Interviewer: A tryptophan sits on a strand beside helices at the site on our target, a type II toxin-antitoxin system RelE/ParE family toxin.

The target sequence is: MTCEWKKTAMAELTKATKYCAKTFGKRVAEKFLDSVDHQILLLAGNPLMGIHVPELDTSRRQYRTLLVHKLFKLVYYVDEKKSVLYIVSLWDVRRAPSTLISRIRKKKT

The starting binder, a nanobody, is: QLQLVESGGGLVQAGGSMRLSCAASRNFYTFEVGWHRQAPGKQRELVAKIRESSTDYADSVKGRFTISRDNTKNTVYLQMNSLKVEDTAVYYCAADSIALDATYWGQGTQVTVSS

Folding the sequences together gives this model.
């Protein structure tokens, strides 16, 4: 199954990676990105490996999360018709869950 | 730290086919990967690129070349069909990460198309 990053999720990945490079150096940032890329490869082979989060569900989408780093998780859904997995957020697990719910539900406007 | 190794180049007759491979030393799922070429005395030019499921081609190769990706092998391919003498060049693989603000290049592989 193909994994595709929504624009907002790619922006979040870029921001996290650049923060890591600035704070801990480029080598640490490369390892972070390699870890994310590795988990995406596993996810492409097993799209349902993430935990279903019913609080995020809409009438048309079931959202799952997958921890990809000790401080970050991917938020995604599967489009069975297109055989595509869409990554909608790279989320800092230290942030409040209610903030994530609000972001996901506001994205359609 | 991402390393790219091209292979599959060589000598081929005009009208023939050849497949180039670009093997990566680690996962490059979030990278945009492309093939570039440089003929003697010319500037390096983009030939084809792929990011996720999206592909793009230079006009000079549309319909003849196909870029594809095998993520389980960390490899990107360039299938070159209906080769012309003007396709003669050194072909380079490049991987670009916006997140790292970095581009990684391979050493190149020679493709020579004889008439």
């Amino acid at each position: 199954m193909t994994c595709e990053w929504k624009k907002t999720a790619m922006a979040e990945l870029t921001k996290a990676t650049k923060y890591c490079a600035k704070t801990f150096g480029k080598r640490v940032a490369e390892k972070f990105l390699d870890s994310v890329d590795h988990q995406i490869l596993l996810l492409a082979g097993n799209p349902l490996m993430g935990i279903h989060v019913p609080e995020l569900d809409t009438s048309r989408r079931q959202y799952r999360t997958l921890l990809v780093h000790k401080l970050f998780k991917l938020v995604y859904y599967v489009d069975e018709k297109k055989s595509v997995l869409y990554i909608v957020s790279l989320w800092d697990v230290r942030r409040a869950p209610s903030t994530l719910i609000s972001r996901i539900r506001k994205k359609k406007t | 730290q991402l390393q790219l190794v091209e292979s599959g180049g060589g000598l081929v007759q005009a009208g023939g086919s050849m497949r180039l491979s670009c093997a990566a030393s680690r996962n490059f799922y979030t990278f945009e990967v492309g093939w570039h070429r440089q003929a003697p005395g010319k500037q390096r030019e983009l030939v084809a690129k792929i990011r996720e499921s999206s592909t793009d081609y230079a006009d000079s190769v549309k319909g003849r070349f196909t870029i594809s990706r095998d993520n389980t092998k960390n490899t990107v391919y360039l299938q070159m069909n209906s080769l012309k003498v003007e396709d003669t060049a050194v072909y380079y693989c490049a991987a670009d990460s916006i997140a790292l603000d970095a581009t990684y290049w391979g050493q190149g592989t020679q493709v020579t198309v004889s008439s």

What kind of evidence do we have?

Designer: Structures and binding effects alike are a prediction model's plausible guesses, not measurements. Numbering is sequential along each chain, with no antibody scheme. Each variant mutates the incumbent, the best binder so far, and is compared with it.

Interviewer: Binder Phe28, in the CDR1 loop, only grazes target Asp37. Is F28D tighter or looser?

Designer: Predicted looser, so Phe28 stays. No reliable pose emerges, but a new negative charge near target Asp37 may be repelled.

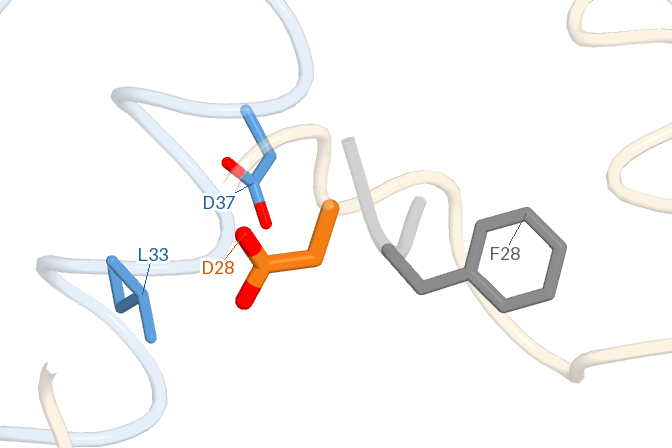
F28D is overlaid on the earlier pose, with the old side chain gray, the new one orange, and target Leu33 and Asp37 blue. The close-ups each come from a single predicted structure, whose polar contacts are dashed; the text follows the consensus of the predictions, so the two can differ.

Interviewer: Ala99 in CDR3 rests against target Thr17. Does A99S make the binder less sticky?

Designer: No, about equally sticky in the model, so Ala99 stays. Serine keeps that contact and hydrogen-bonds to target Thr14, while binder Asn27 gains a bond to target His38. These bonds may only repay the cost of displacing water.

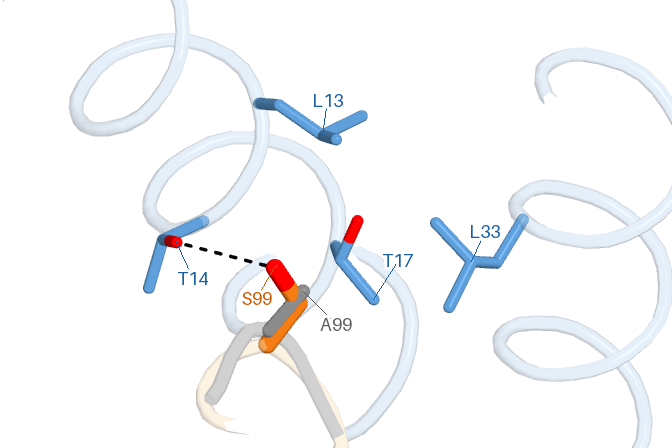
A99S is shown with target Leu13, Thr14, Thr17 and Leu33.

Interviewer: Leu100 in CDR3 nestles among target Thr17, Ala29, Glu30 and Leu33. How does L100Q change affinity?

Designer: It is predicted to lower it sharply, and the binder has no dependable placement. A polar amide probably suits this largely greasy patch poorly.

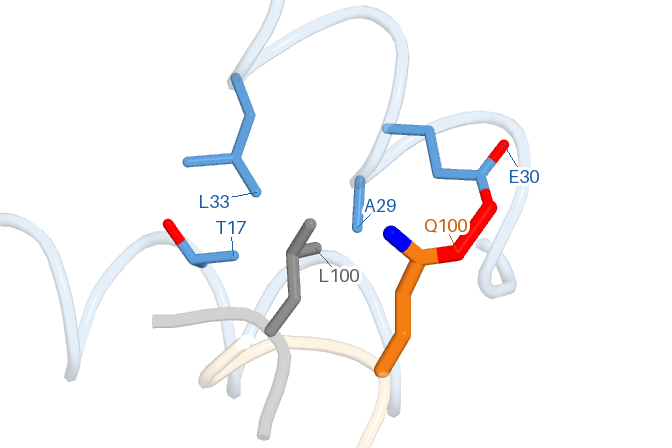
L100Q is shown with target Thr17, Ala29, Glu30 and Leu33.

Interviewer: Would L100T, in that same patch, strengthen the grip?

Designer: No, the modelled grip weakens. The pose is uncertain, but threonine is shorter and more polar, and may leave leucine's space partly empty.

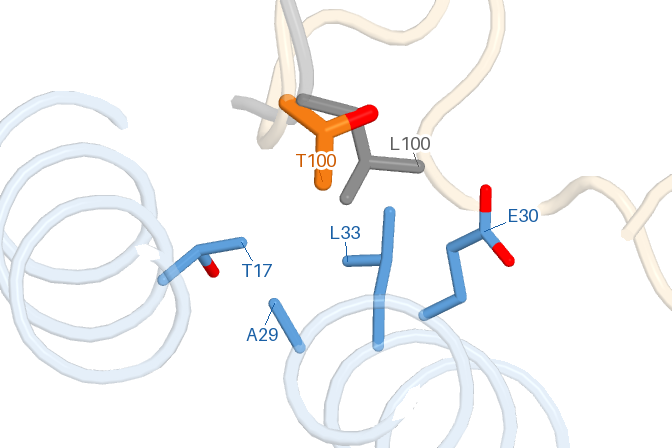
L100T is overlaid on the earlier pose beside target Thr17, Ala29, Glu30 and Leu33.

Interviewer: Asn27 in CDR1 touches target Asp37 and His38. Would N27Y compromise the hold?

Designer: Unlikely; the predicted hold tightens, and this variant becomes the incumbent. Tyrosine keeps those contacts and reaches target Leu41, while its backbone hydrogen-bonds to target Asp34. The ring plausibly covers more of the helix.

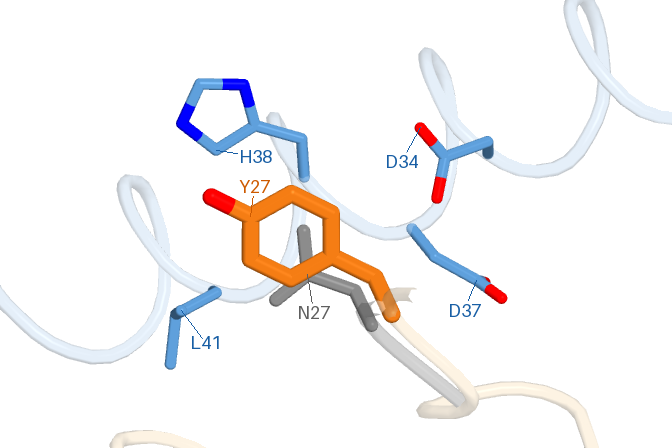
N27Y is shown with target Asp34, Asp37, His38 and Leu41.

Interviewer: Glu52 in CDR2 lies against the target's like-charged Glu4 and hydrogen-bonds to the backbone of its tryptophan, Trp5. Is E52L stronger, weaker or unchanged?

Designer: Weaker, as computed, so Glu52 stays. Leucine touches target Trp5 and Met10, and binder Ala99 trades target Leu33 for Thr14. Losing the bond to the strand seems to cost more than removing the repulsion saves.

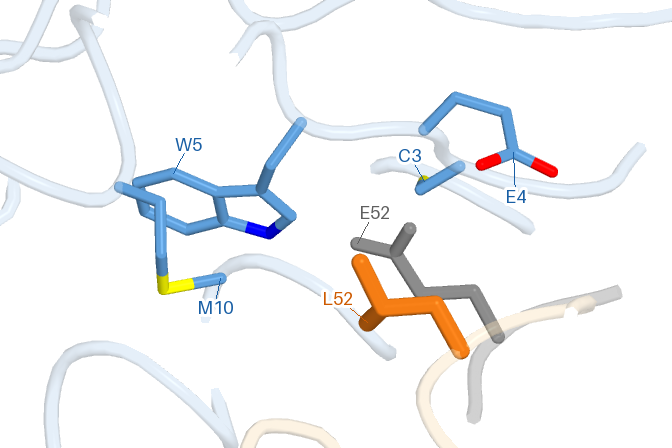
E52L is shown with target Glu4, Trp5 and Met10.

Interviewer: Binder Tyr27 meets target Asp37, His38 and Leu41, with that backbone bond to Asp34. Is Y27I tighter or looser?

Designer: Looser in the prediction, so Tyr27 stays. Isoleucine touches the same neighbours, but the bond to Asp34 goes, as does binder Tyr29's backbone bond to target Asp37. Branching close to the backbone may shift the loop.

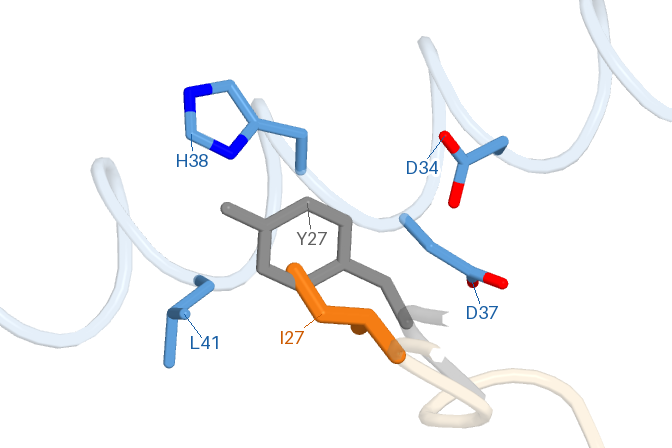
Y27I is shown with target Asp34, Asp37, His38 and Leu41.

Interviewer: Phe31 in CDR1 leans on target Leu33. Is the binder less sticky with F31Y?

Designer: No, it is expected to be about as sticky, and Phe31 stays. The ring still meets Leu33, and the hydroxyl apparently adds little.

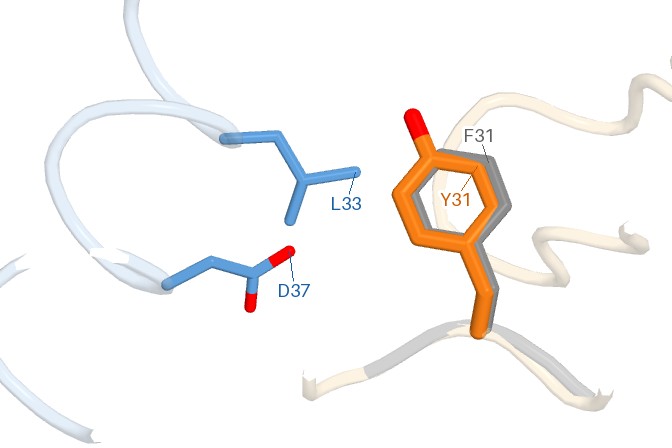
F31Y is shown with target Leu33 and Asp37.

Interviewer: Back to binder Leu100, in the patch around target Ala29 and Leu33. What does L100N do to affinity?

Designer: Predicted affinity falls steeply, with no trustworthy pose. Asparagine is close to leucine in size, which suggests that polarity is the trouble.

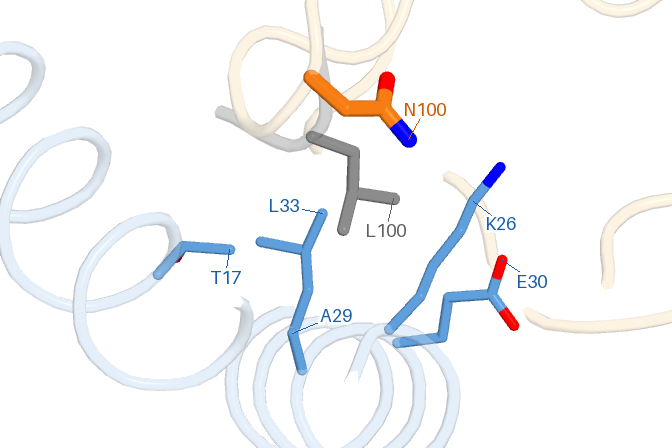
L100N is overlaid on the earlier pose near target Thr17, Ala29, Glu30 and Leu33.

Interviewer: Thr30 in CDR1 sits against target Trp5, Leu13 and Asp37, hydrogen-bonding to that aspartate through both backbone and side chain. Would T30Y strengthen the grip?

Designer: No, the computed grip is far weaker, so Thr30 stays. The model cannot place this variant convincingly. Tyrosine is probably too bulky for the space between strand and helices, and unable to copy threonine's side-chain bond.

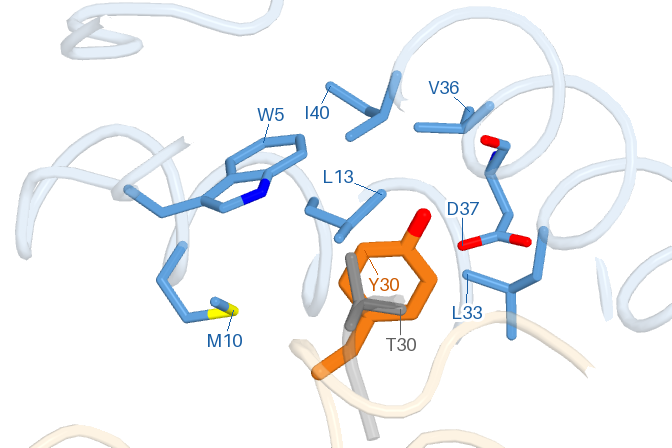
T30Y is shown with target Trp5, Leu13, Leu33 and Asp37.

Interviewer: Tyr104 in CDR3 hydrogen-bonds to target Glu30. Would Y104M compromise the hold?

Designer: Yes, severely, by the prediction, so Tyr104 stays. The geometry is unresolved, but methionine has no hydroxyl to offer the carboxylate, and losing the ring may matter too.

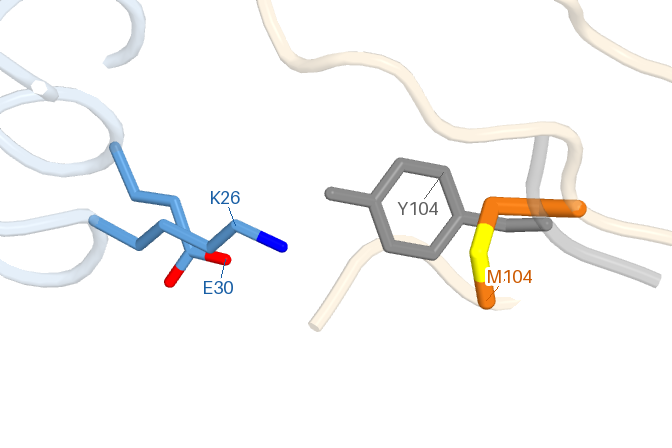
Y104M is shown with target Lys26 and Glu30.

Interviewer: Tyr29 in CDR1 touches target Cys3, Asp37 and Ile40. It hydrogen-bonds to the Cys3 backbone, and its own backbone bonds to Asp37. Where does Y29I belong: stronger, weaker or unchanged?

Designer: Predicted stronger, and it joins N27Y in the incumbent. Isoleucine keeps the Asp37 interactions and exchanges target Cys3 and Ile40 for Leu41. Binder Glu52's charge also no longer lies close to target Glu4's. Either a better fit on the helix or eased repulsion could explain the gain.

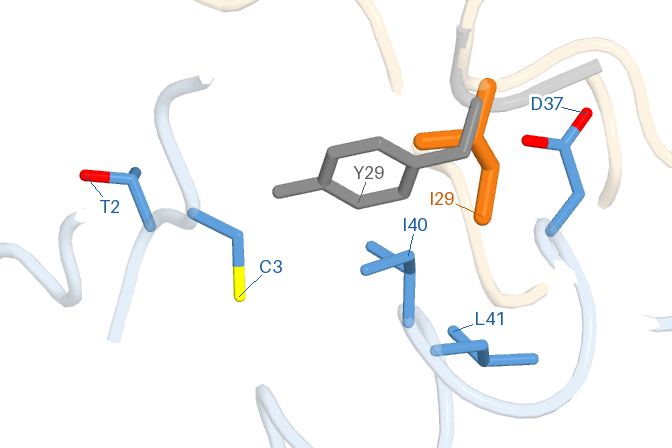
Y29I is shown with target Cys3, Asp37, Ile40 and Leu41.

Interviewer: Binder Glu52 still touches target Glu4 and bonds to the Trp5 backbone. How does E52Q change affinity?

Designer: It raises the modelled affinity, and the incumbent takes it on. Glutamine keeps both interactions and also settles against Trp5. A neutral amide, able to donate and accept hydrogen bonds, probably suits a backbone partner beside an acidic residue.

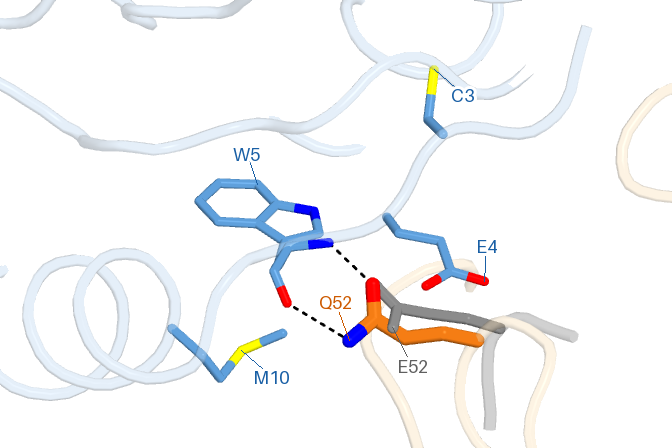
E52Q is shown with target Glu4, Trp5 and Met10.

Interviewer: Binder Leu100 still contacts target Thr17, Ala29, Glu30 and Leu33. Would L100Y strengthen binding?

Designer: No, predicted binding is far weaker, so Leu100 stays. Tyrosine leaves Thr17 and Leu33 to touch target Lys26 and bond to its backbone. Binder Ala99 loses target Thr14, and binder Tyr104 loses its bond to target Glu30. The ring seems too large, displacing CDR3.

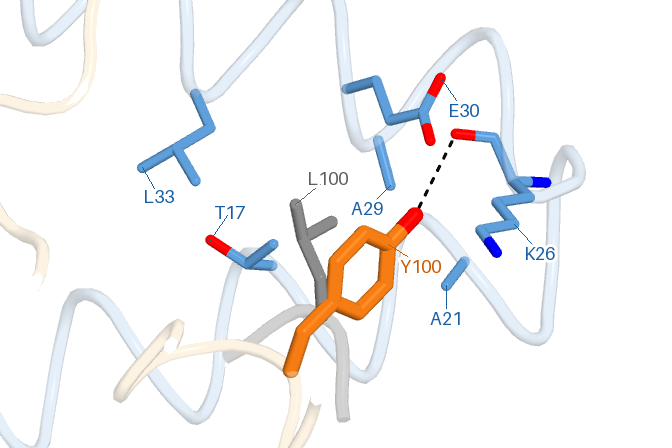
L100Y is shown with target Thr17, Lys26, Ala29, Glu30 and Leu33.

Interviewer: Ser53 in CDR2 hydrogen-bonds to target Glu4. Would S53Y compromise the hold?

Designer: Yes, the expected hold loosens, so Ser53 stays. Tyrosine rests on target Thr2 instead, probably a poor exchange for the hydrogen bond.

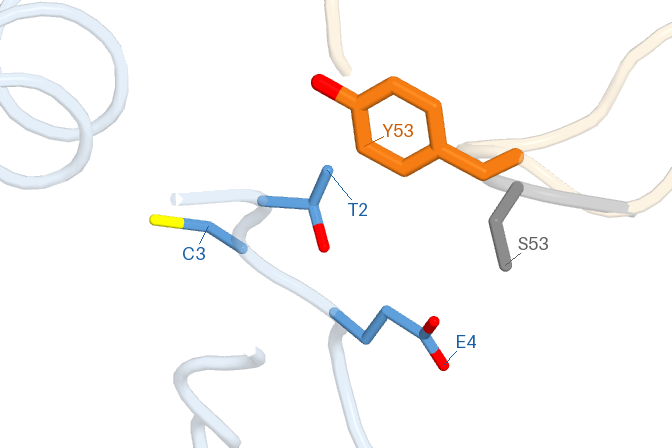
S53Y is shown with target Thr2, Cys3 and Glu4.

Interviewer: Binder Gln52 lies against target Glu4 and Trp5, bonding to the latter's backbone. Is Q52Y stronger, weaker or unchanged?

Designer: Far weaker in the model, so Gln52 stays. Like leucine, tyrosine touches target Trp5 and Met10 without the backbone bond, again suggesting that hydrophobic contact cannot replace it.

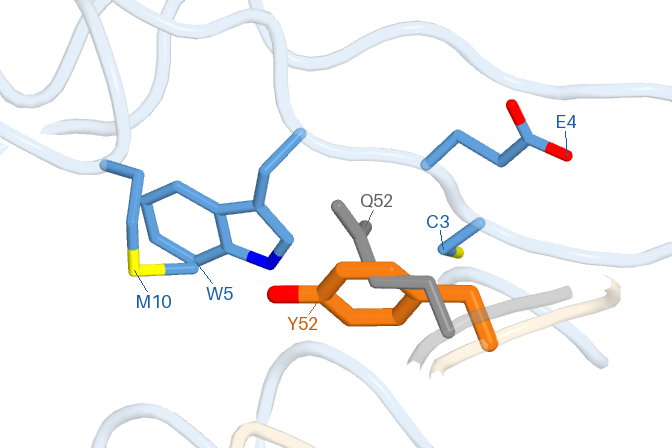
Q52Y is shown with target Glu4, Trp5 and Met10.

Interviewer: Which design ranks best overall?

Designer: The one carrying N27Y, Y29I and E52Q, predicted to bind far better than the start, with a confidently modelled interface.

Its sequence is: QLQLVESGGGLVQAGGSMRLSCAASRYFITFEVGWHRQAPGKQRELVAKIRQSSTDYADSVKGRFTISRDNTKNTVYLQMNSLKVEDTAVYYCAADSIALDATYWGQGTQVTVSS

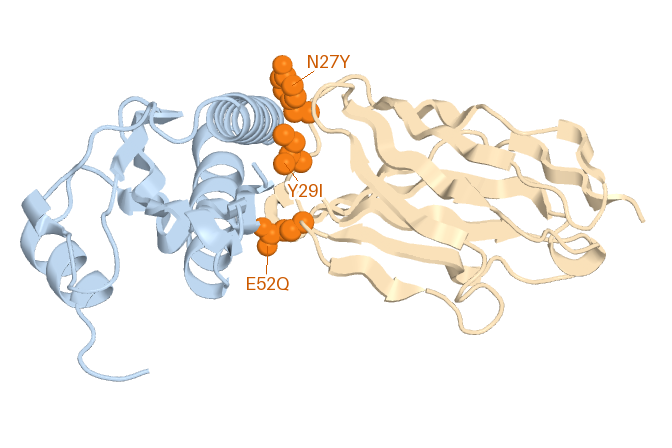
The whole final complex shows the target pale blue, the binder pale orange, and the N27Y, Y29I and E52Q side chains as orange spheres.

Interviewer: What does this target want from a binder?

Designer: The predictions favor a CDR1 fitted around target Asp37, with tyrosine at binder position 27 and isoleucine at 29 both reaching target Leu41, and a small, hydrogen-bonding threonine at 30. Phenylalanine or tyrosine serves at 31, against target Leu33.

Along the strand, they favor neutral polar side chains: binder Gln52 for the target Trp5 backbone and binder Ser53 for target Glu4. In CDR3, they favor Leu100 in the patch by target Leu33 and binder Tyr104 bonded to target Glu30, with alanine or serine at 99.

They disfavor aspartate at binder position 28, isoleucine at 27, polar replacements at 100, and tyrosine's bulk at 30, 52, 53 or 100. They also argue against trading the hydrogen bonds at 52, 53 and 104 for greasier side chains.